Designing a minibinder against a Pseudonocardiaceae polymerase nucleotidyl transferase domain-containing protein

Target sequence: MIGTVGPVHYRSGMIDERAPLPASAARVAEDHLRRLDALVPGLVTGMHVVGSAALGDYHDGVSDLDVVAELSREPGDDELAALAEAHTGSGFQVQASYVREGELDGPPEQVADGPWANEGRLRAGERSAELNPVTWLVLARHAISVRGRKPRTPMDVPAAREFCRQNLASYWAPLLDQSAVLLSGRERGSPVLPDPVLWIALGPARPWHTVRTGEVISKTRAGEVAAEHWTDLAEPLAAMVEARAGKPVRLTVEHGEAALELGRRILADVRTCS

Starting binder sequence: MIDQIVEKFKEKMRQGAPYITAREVALAMAGFDEEEGLEFLDKMEANGLLTPEEAARQKRKVLGQ

Computed backbone of the complex, before any changes:
């Protein structure tokens, strides 16, 4: 039984094939490939699912589909406009980084800038945030290829750990400070919107885990690991994990404060990891 | 507080930011209840900081839809 195996005597890396792509995520990917093939025939030759769907944490009707896709050629202006069209309407759900064929076999810093789409907007001239060592770990270990061969993506665990340290310090720490200001002065027991609370709680928990272990896990699993580590926060974290799964959970100012406290503990803890 | 946050986004766009991400919008609503979230999103749309489609998507999240 997977749940009964103790961590000390279990040898990882040999035990599991990747989880299959949920049917709903597969339909989103297939629909997107159909749109791409209609709009830009022959351009997209690879597509690899990353993010929550690849990590077994896809919530139907809630989750975006995150992909890294491979292009057979450099797209011209007409092809860029067609890629942008593919991300409109139902394509809004697909978050994509487009790279050239073969680039996923090398390290992320060698990938040329290419188009990327987030929430219905295609961008060029900016580097996709997904071109980083953490995404490369996901590509190597967890990604599900829905078109093309699986890339031989190099892993650099020390680089991924360092990327996560920098992400916590430069991105999450200021956001936690900002969120603390926004939550201050709120009456106890007052309702709060779930999404911002879930983001400030579970967002830092993932890079925290990568700093500690060199592994990438889902937001749900990161929330569970954090609750096991800091048991006094377990009750509010369980509520947040339920809210992430789409259950109707009433979150209050106290849940926001628990999320802030978790973030503070994460920042302090990573300072002592080497 | 809502108007101050909207002004911060206006300044960010004036300084050349190409767009405002859904994550930035969500994080700006930390501590808001539903009514405040809807008011904020209306003002973001009215100021051209979110398209009608972007605002509608965020409102669905606020309403649990």

All structures and binding changes described here are computed predictions, not measurements.

1. What would you expect from Ala28→Met + Phe32→Met in the starting binder? Expect stronger binding, the prediction says. In the binder's second helix, Ala28 only grazes the target's Leu182, while the longer Met28 rests against both Leu182 and Gln178. Loop residue 32 keeps its backbone hydrogen bond to the backbone of target Leu193. Either methionine could be responsible, and both carry forward in what is now the current lead.

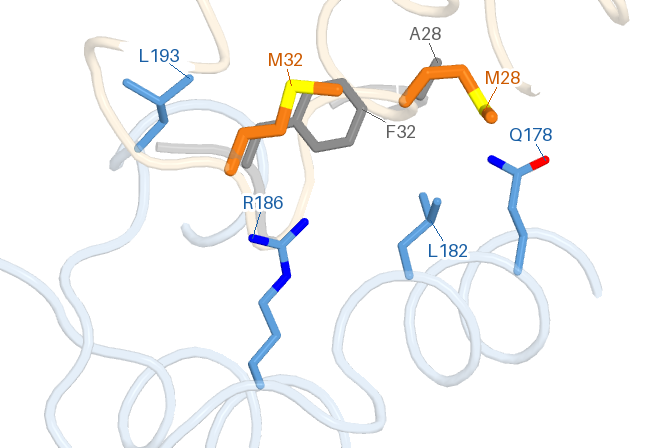
Phe32→Met and Ala28→Met, with old side chains in gray, new ones in orange, and target Gln178, Leu182, Arg186 and Leu193 in blue. In every panel, a dashed line is a polar contact in that particular model; only those that persist from model to model count as bonds in the text.

2. How does Arg57→Trp + Lys61→Ile + Val62→Leu affect the favourability of binding? It drops sharply in the model. In the binder's fourth helix, Trp57 adds target Gln93 to its contact with Phe92, Ile61 leans on Asp195, and Leu62 stays on Leu193. Elsewhere, binder Met28 and Ala30 lose target Leu182, and binder Tyr19 loses Arg121. The greasier helix may seat the whole binder less well.

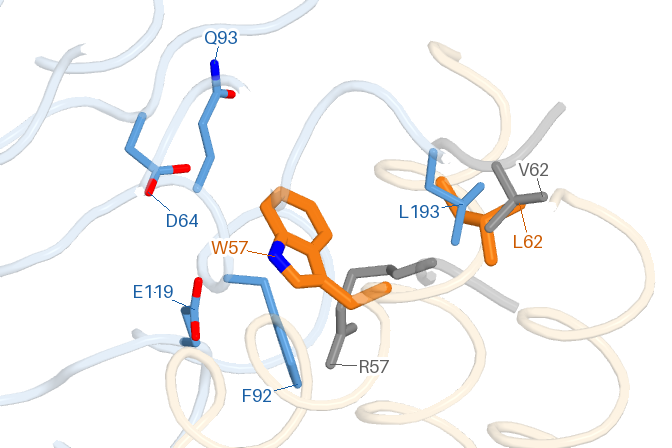
Arg57→Trp and Val62→Leu near target Phe92, Gln93 and Leu193.

3. Does Pro18→Glu + Ala22→Ser reduce the binder's affinity? No, predicted affinity seems steady. Loop position 18 makes no lasting contact before or after. In the second helix, Ser22 keeps the backbone hydrogen bond to target Glu119 and adds one through its hydroxyl, perhaps merely replacing a bond to water. The current lead stays.

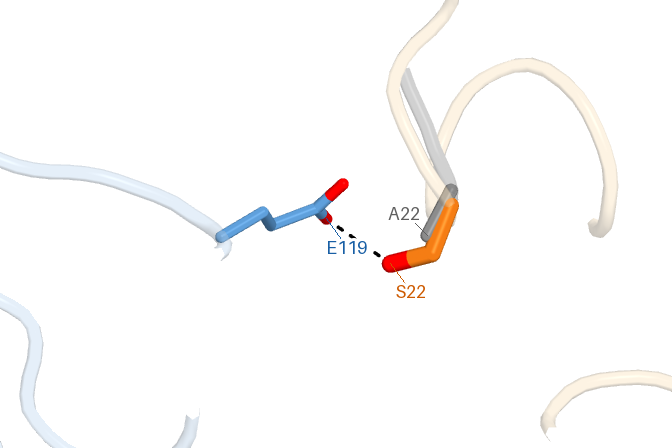
Ala22→Ser beside target Glu119.

4. What should follow from Met1→His + Ala22→Met + Met32→Phe? Expect weaker binding, going by the model. The binder's first residue loses its hydrophobic contact with target Leu182. Met22 lies against target Glu119 without the former backbone hydrogen bond, and neighbouring binder Tyr19 loses its hydrogen bond to Arg123. Phe32 still bonds to target Leu193. Any of the changes could contribute to the decline.

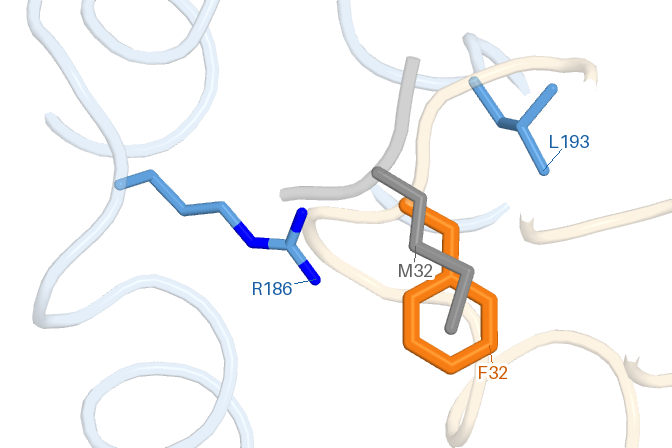
Met32→Phe near target Arg186 and Leu193.

5. How does binding respond to Met32→Phe + Arg57→Glu? Its computed favourability goes down. Binder residue 32 still bonds to target Leu193 and residue 57 still touches Phe92, so the contacts offer no explanation. Both designs that restore Phe32 have fared worse, which hints that flexible methionine suits this loop, though reversing the charge at 57 could also matter.

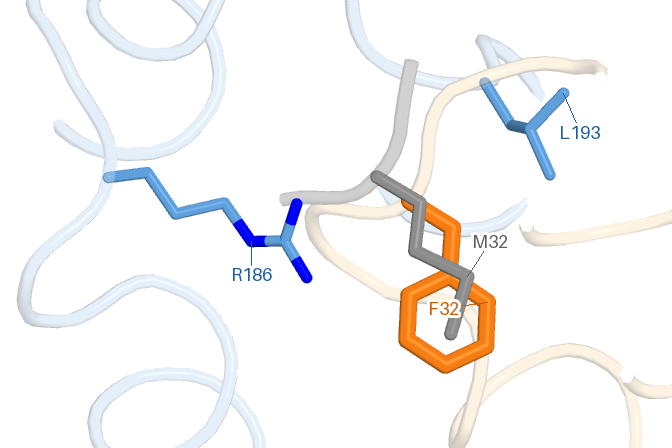
Met32→Phe with target Leu193 and Arg186.

6. Does Gly31→Lys + Val62→Thr lower affinity? Yes, predicted affinity falls steeply, and the model cannot place the binder reliably. In the current lead, the backbone of Gly31 hydrogen-bonds to target Arg186, and Val62 sits on Leu193. Lysine may crowd the loop and bring positive charge near that arginine, while threonine makes a hydrophobic contact partly polar. Without a dependable structure, both ideas are guesses.

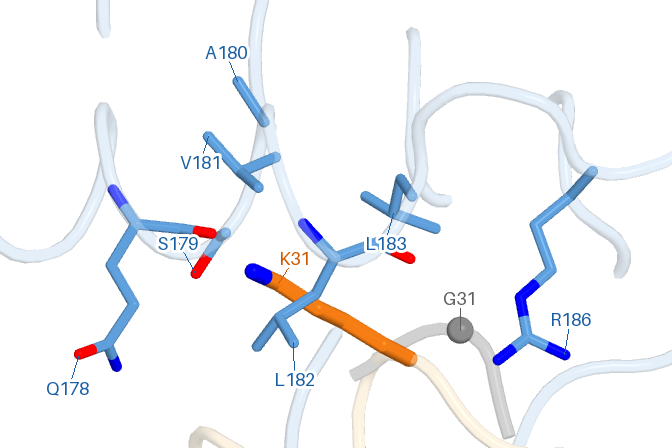
Gly31→Lys, laid onto the earlier design's pose, near target Ser179, Leu182, Leu183 and Arg186.

7. What would you expect of Ala22→Asn + Arg23→Glu + Glu54→Lys? Weaker binding is predicted. Binder Asn22 adds a hydrogen bond to target Glu119, but Glu23, while still on Trp199, puts a negative charge near that same glutamate. In the binder's fourth helix, residue 54 trades its salt bridge with target Arg121 for one with Glu119. The repulsion and the lost pairing plausibly outweigh the new bonds.

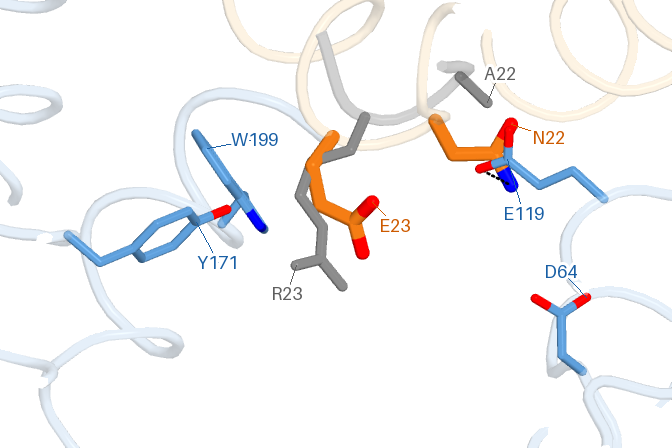
Arg23→Glu and Ala22→Asn near target Glu119, Tyr171 and Trp199.

8. What does Ala30→His + Glu34→Asp + Glu36→Gln do to the favourability of binding? The model has it falling a long way. Binder Ala30 touches target Leu182, whereas His30 reaches into a pocket lined by Ser179, Leu183, Pro196, Val197 and Ile200. In the binder's third helix, Asp34 remains peripheral and Gln36 reduces a salt bridge with target Arg186 to a hydrogen bond. Burying histidine's polar ring among mostly oily side chains may be the main cost.

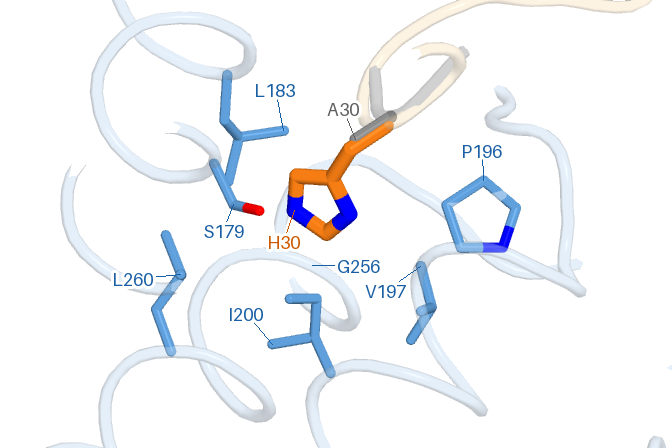
Ala30→His among target Ser179, Leu183, Pro196, Val197 and Ile200.

9. Does Leu27→Ile + Gly31→Phe + Glu54→Leu weaken the binder's hold? Yes, by a wide margin in the prediction. Binder Ile27 stays on target Leu175 and Trp199, and Phe31 gains a broad surface including Leu183, Val192 and Val197. However, Leu54 gives up the salt bridge to target Arg121, and binder Arg57 leaves Phe92. Glycine allows backbone angles that other residues resist, so replacing it may also strain the loop.

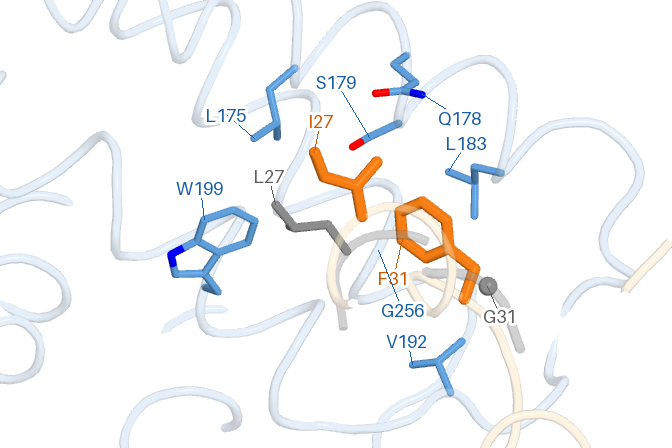
Gly31→Phe and Leu27→Ile near target Leu175, Leu183, Val192 and Trp199.

10. What might come of Met28→Trp + Glu36→Gly + Lys61→His? Expect roughly unchanged binding, as modelled. Binder Trp28 keeps target Gln178 and exchanges Leu182 for Leu175. Gly36 loses the salt bridge to target Arg186, and His61 loses a faint contact with Asp195. Unless gains elsewhere mask the loss, that salt bridge seems dispensable, which strengthens the suspicion of His30 in design 8. The current lead is kept.

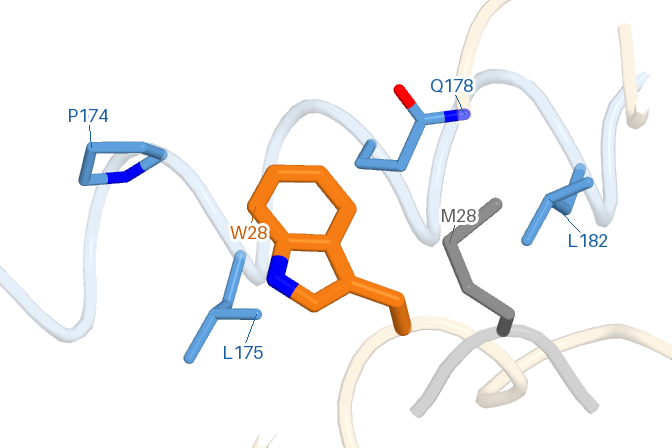
Met28→Trp near target Leu175, Gln178 and Leu182.

11. How is the favourability of binding affected by Pro18→Glu + Ala30→Phe? It goes up in the prediction. Binder Phe30 enters the pocket that histidine reached, touching target Ser179, Leu183, Pro196, Val197 and Ile200, and also Gly256 and Leu260. Its ring has no polar atoms to strip of water, so it probably supplies much of the gain. Binder Glu18 may help too, since this time it forms a salt bridge with target Arg123. This design becomes the current lead.

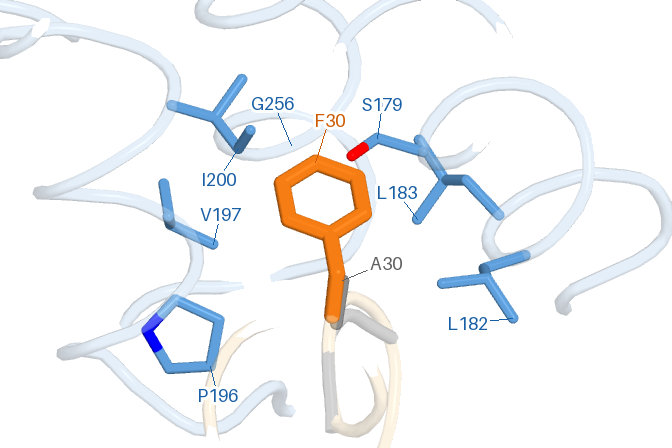
Ala30→Phe among target Ser179, Leu183, Pro196, Val197, Ile200 and Gly256.

12. Does Tyr19→Trp + Phe30→Tyr + Gly31→Phe reduce affinity? Yes, computed affinity drops greatly. Binder Trp19 lies on target Arg121 and Arg123 but loses the hydrogen bond to the latter. Tyr30 bonds to the backbone of target Gly256 and loses Leu260, while Phe31 now rests on Leu182 and Arg186. The pocket may resist a hydroxyl, but Gly31 has also been replaced, as in two earlier designs that fell this far.

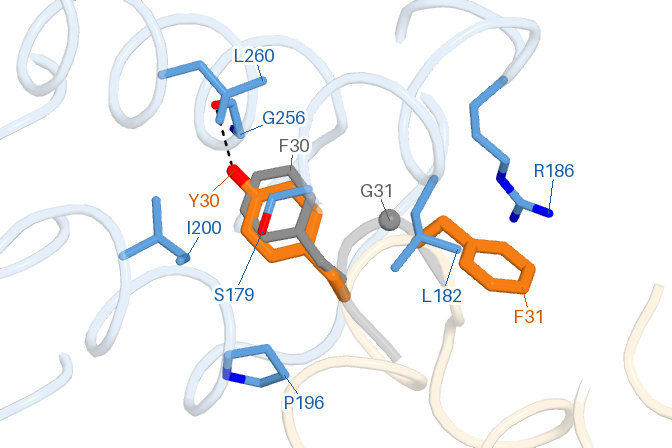
Phe30→Tyr and Gly31→Phe near target Leu182, Arg186, Gly256 and Leu260.

13. What would you expect from Thr21→Ser + Ala26→Met + Met28→Ala? Expect tighter binding, according to the model. In the binder's second helix, Ala26 touches only target Trp199, whereas Met26 extends across Asp195 and Pro196 as well. Ala28 withdraws from target Gln178 and Leu182, but binder Ile5 and Phe30 now meet that leucine. Residue 21 still just brushes target Glu119. Met26 covering more nonpolar surface is the likeliest benefit, and all three changes pass into the current lead.

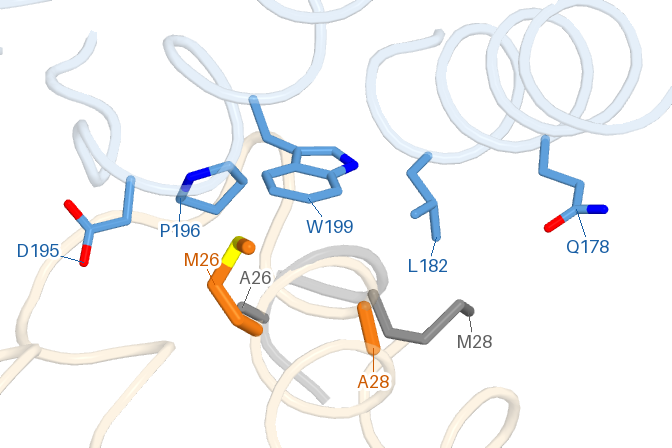
Ala26→Met and Met28→Ala near target Gln178, Leu182, Asp195, Pro196 and Trp199.

14. How does Arg23→Met + Glu36→Asp + Arg57→Met alter the favourability of binding? It is essentially unaffected in the model. Binder Met23 keeps the backbone hydrogen bond to target Glu119 and the contact with Trp199, Asp36 still pairs with Arg186, and Met57 stays on Phe92. The two arginines seem to contribute through their long carbon stems, which methionine can mimic. The current lead stands.

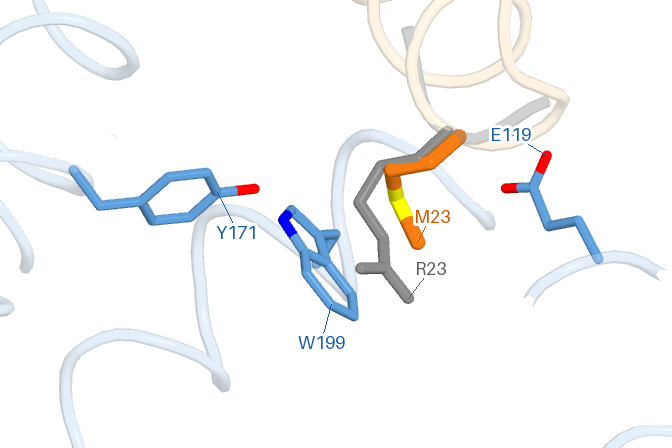
Arg23→Met near target Glu119, Tyr171 and Trp199.

15. Does Tyr19→Phe + Glu36→Lys cost any affinity? No, predicted affinity holds about level. Binder Phe19 cannot hydrogen-bond to target Arg123, but its ring lies against both Arg121 and Arg123. Lys36 loses the salt bridge to target Arg186. Neither polar interaction appears essential, and the current lead is retained.

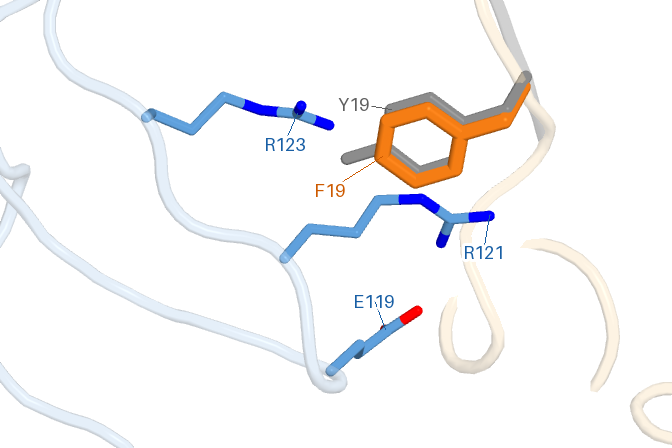
Tyr19→Phe near target Glu119, Arg121 and Arg123.

16. What should Met1→Glu + Phe30→Leu bring? Expect about the same binding from the model. Binder Glu1 swaps contact with target Leu182 for a salt bridge to Arg186. Leu30 occupies most of the pocket but falls short of target Gly256 and Leu260. A smaller hydrophobic side chain apparently serves here, though the new salt bridge could hide some loss. The current lead remains.

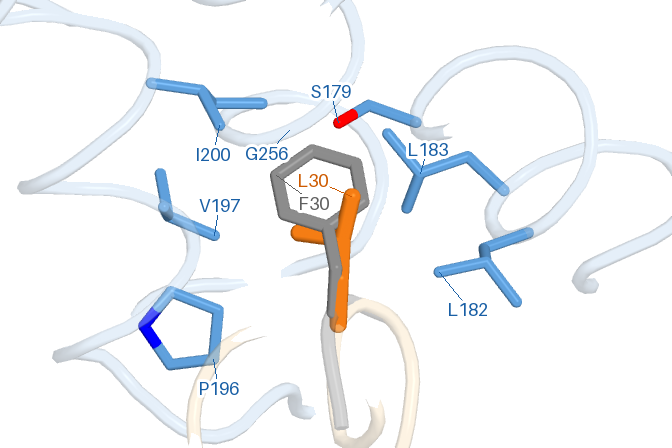
Phe30→Leu among target Ser179, Leu182, Leu183, Pro196, Val197 and Ile200.

Design 13 is the best overall, with a confidently modelled interface and far stronger predicted binding than the start. It carries Pro18→Glu + Thr21→Ser + Ala26→Met + Ala30→Phe + Phe32→Met, with position 28 back at alanine.

Final binder sequence: MIDQIVEKFKEKMRQGAEYISAREVMLAMFGMDEEEGLEFLDKMEANGLLTPEEAARQKRKVLGQ

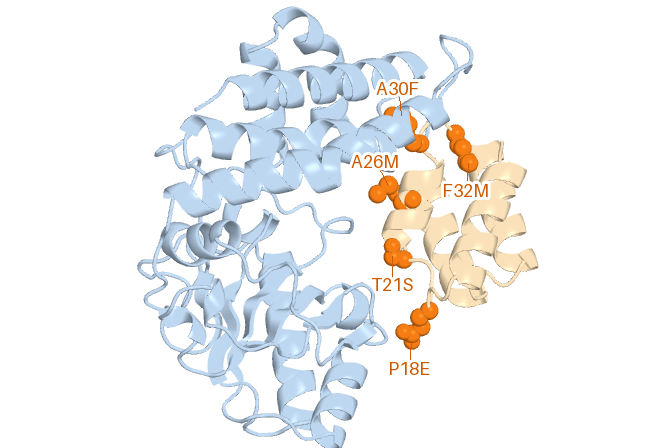
The final complex, with the target in pale blue, the binder in pale orange and side chains that differ from the start as orange spheres.

The predictions favor a hydrophobic core supplied by the binder's second helix and the loop after it. That means phenylalanine or leucine at 30 for the target pocket around Leu183, Val197 and Ile200, methionine at 26 over Pro196 and Trp199, and leucine at 27 against Leu175 and Trp199. They also favor Gly31 and Met32, whose backbones bond to target Arg186 and Leu193.

Around that core, the better-predicted binders have tyrosine or phenylalanine at 19, a small residue at 22, and arginine or methionine at 23 and 57. They keep Glu54 paired with target Arg121 and Val62 on Leu193. Binder positions 28 and 36 appear tolerant.

The predictions argue against a polar ring at 30, any of the tried replacements for Gly31, negative charge at 23 beside target Glu119, and added hydrophobic bulk on the binder's fourth helix. Since every design combines changes, each of these preferences is an inference.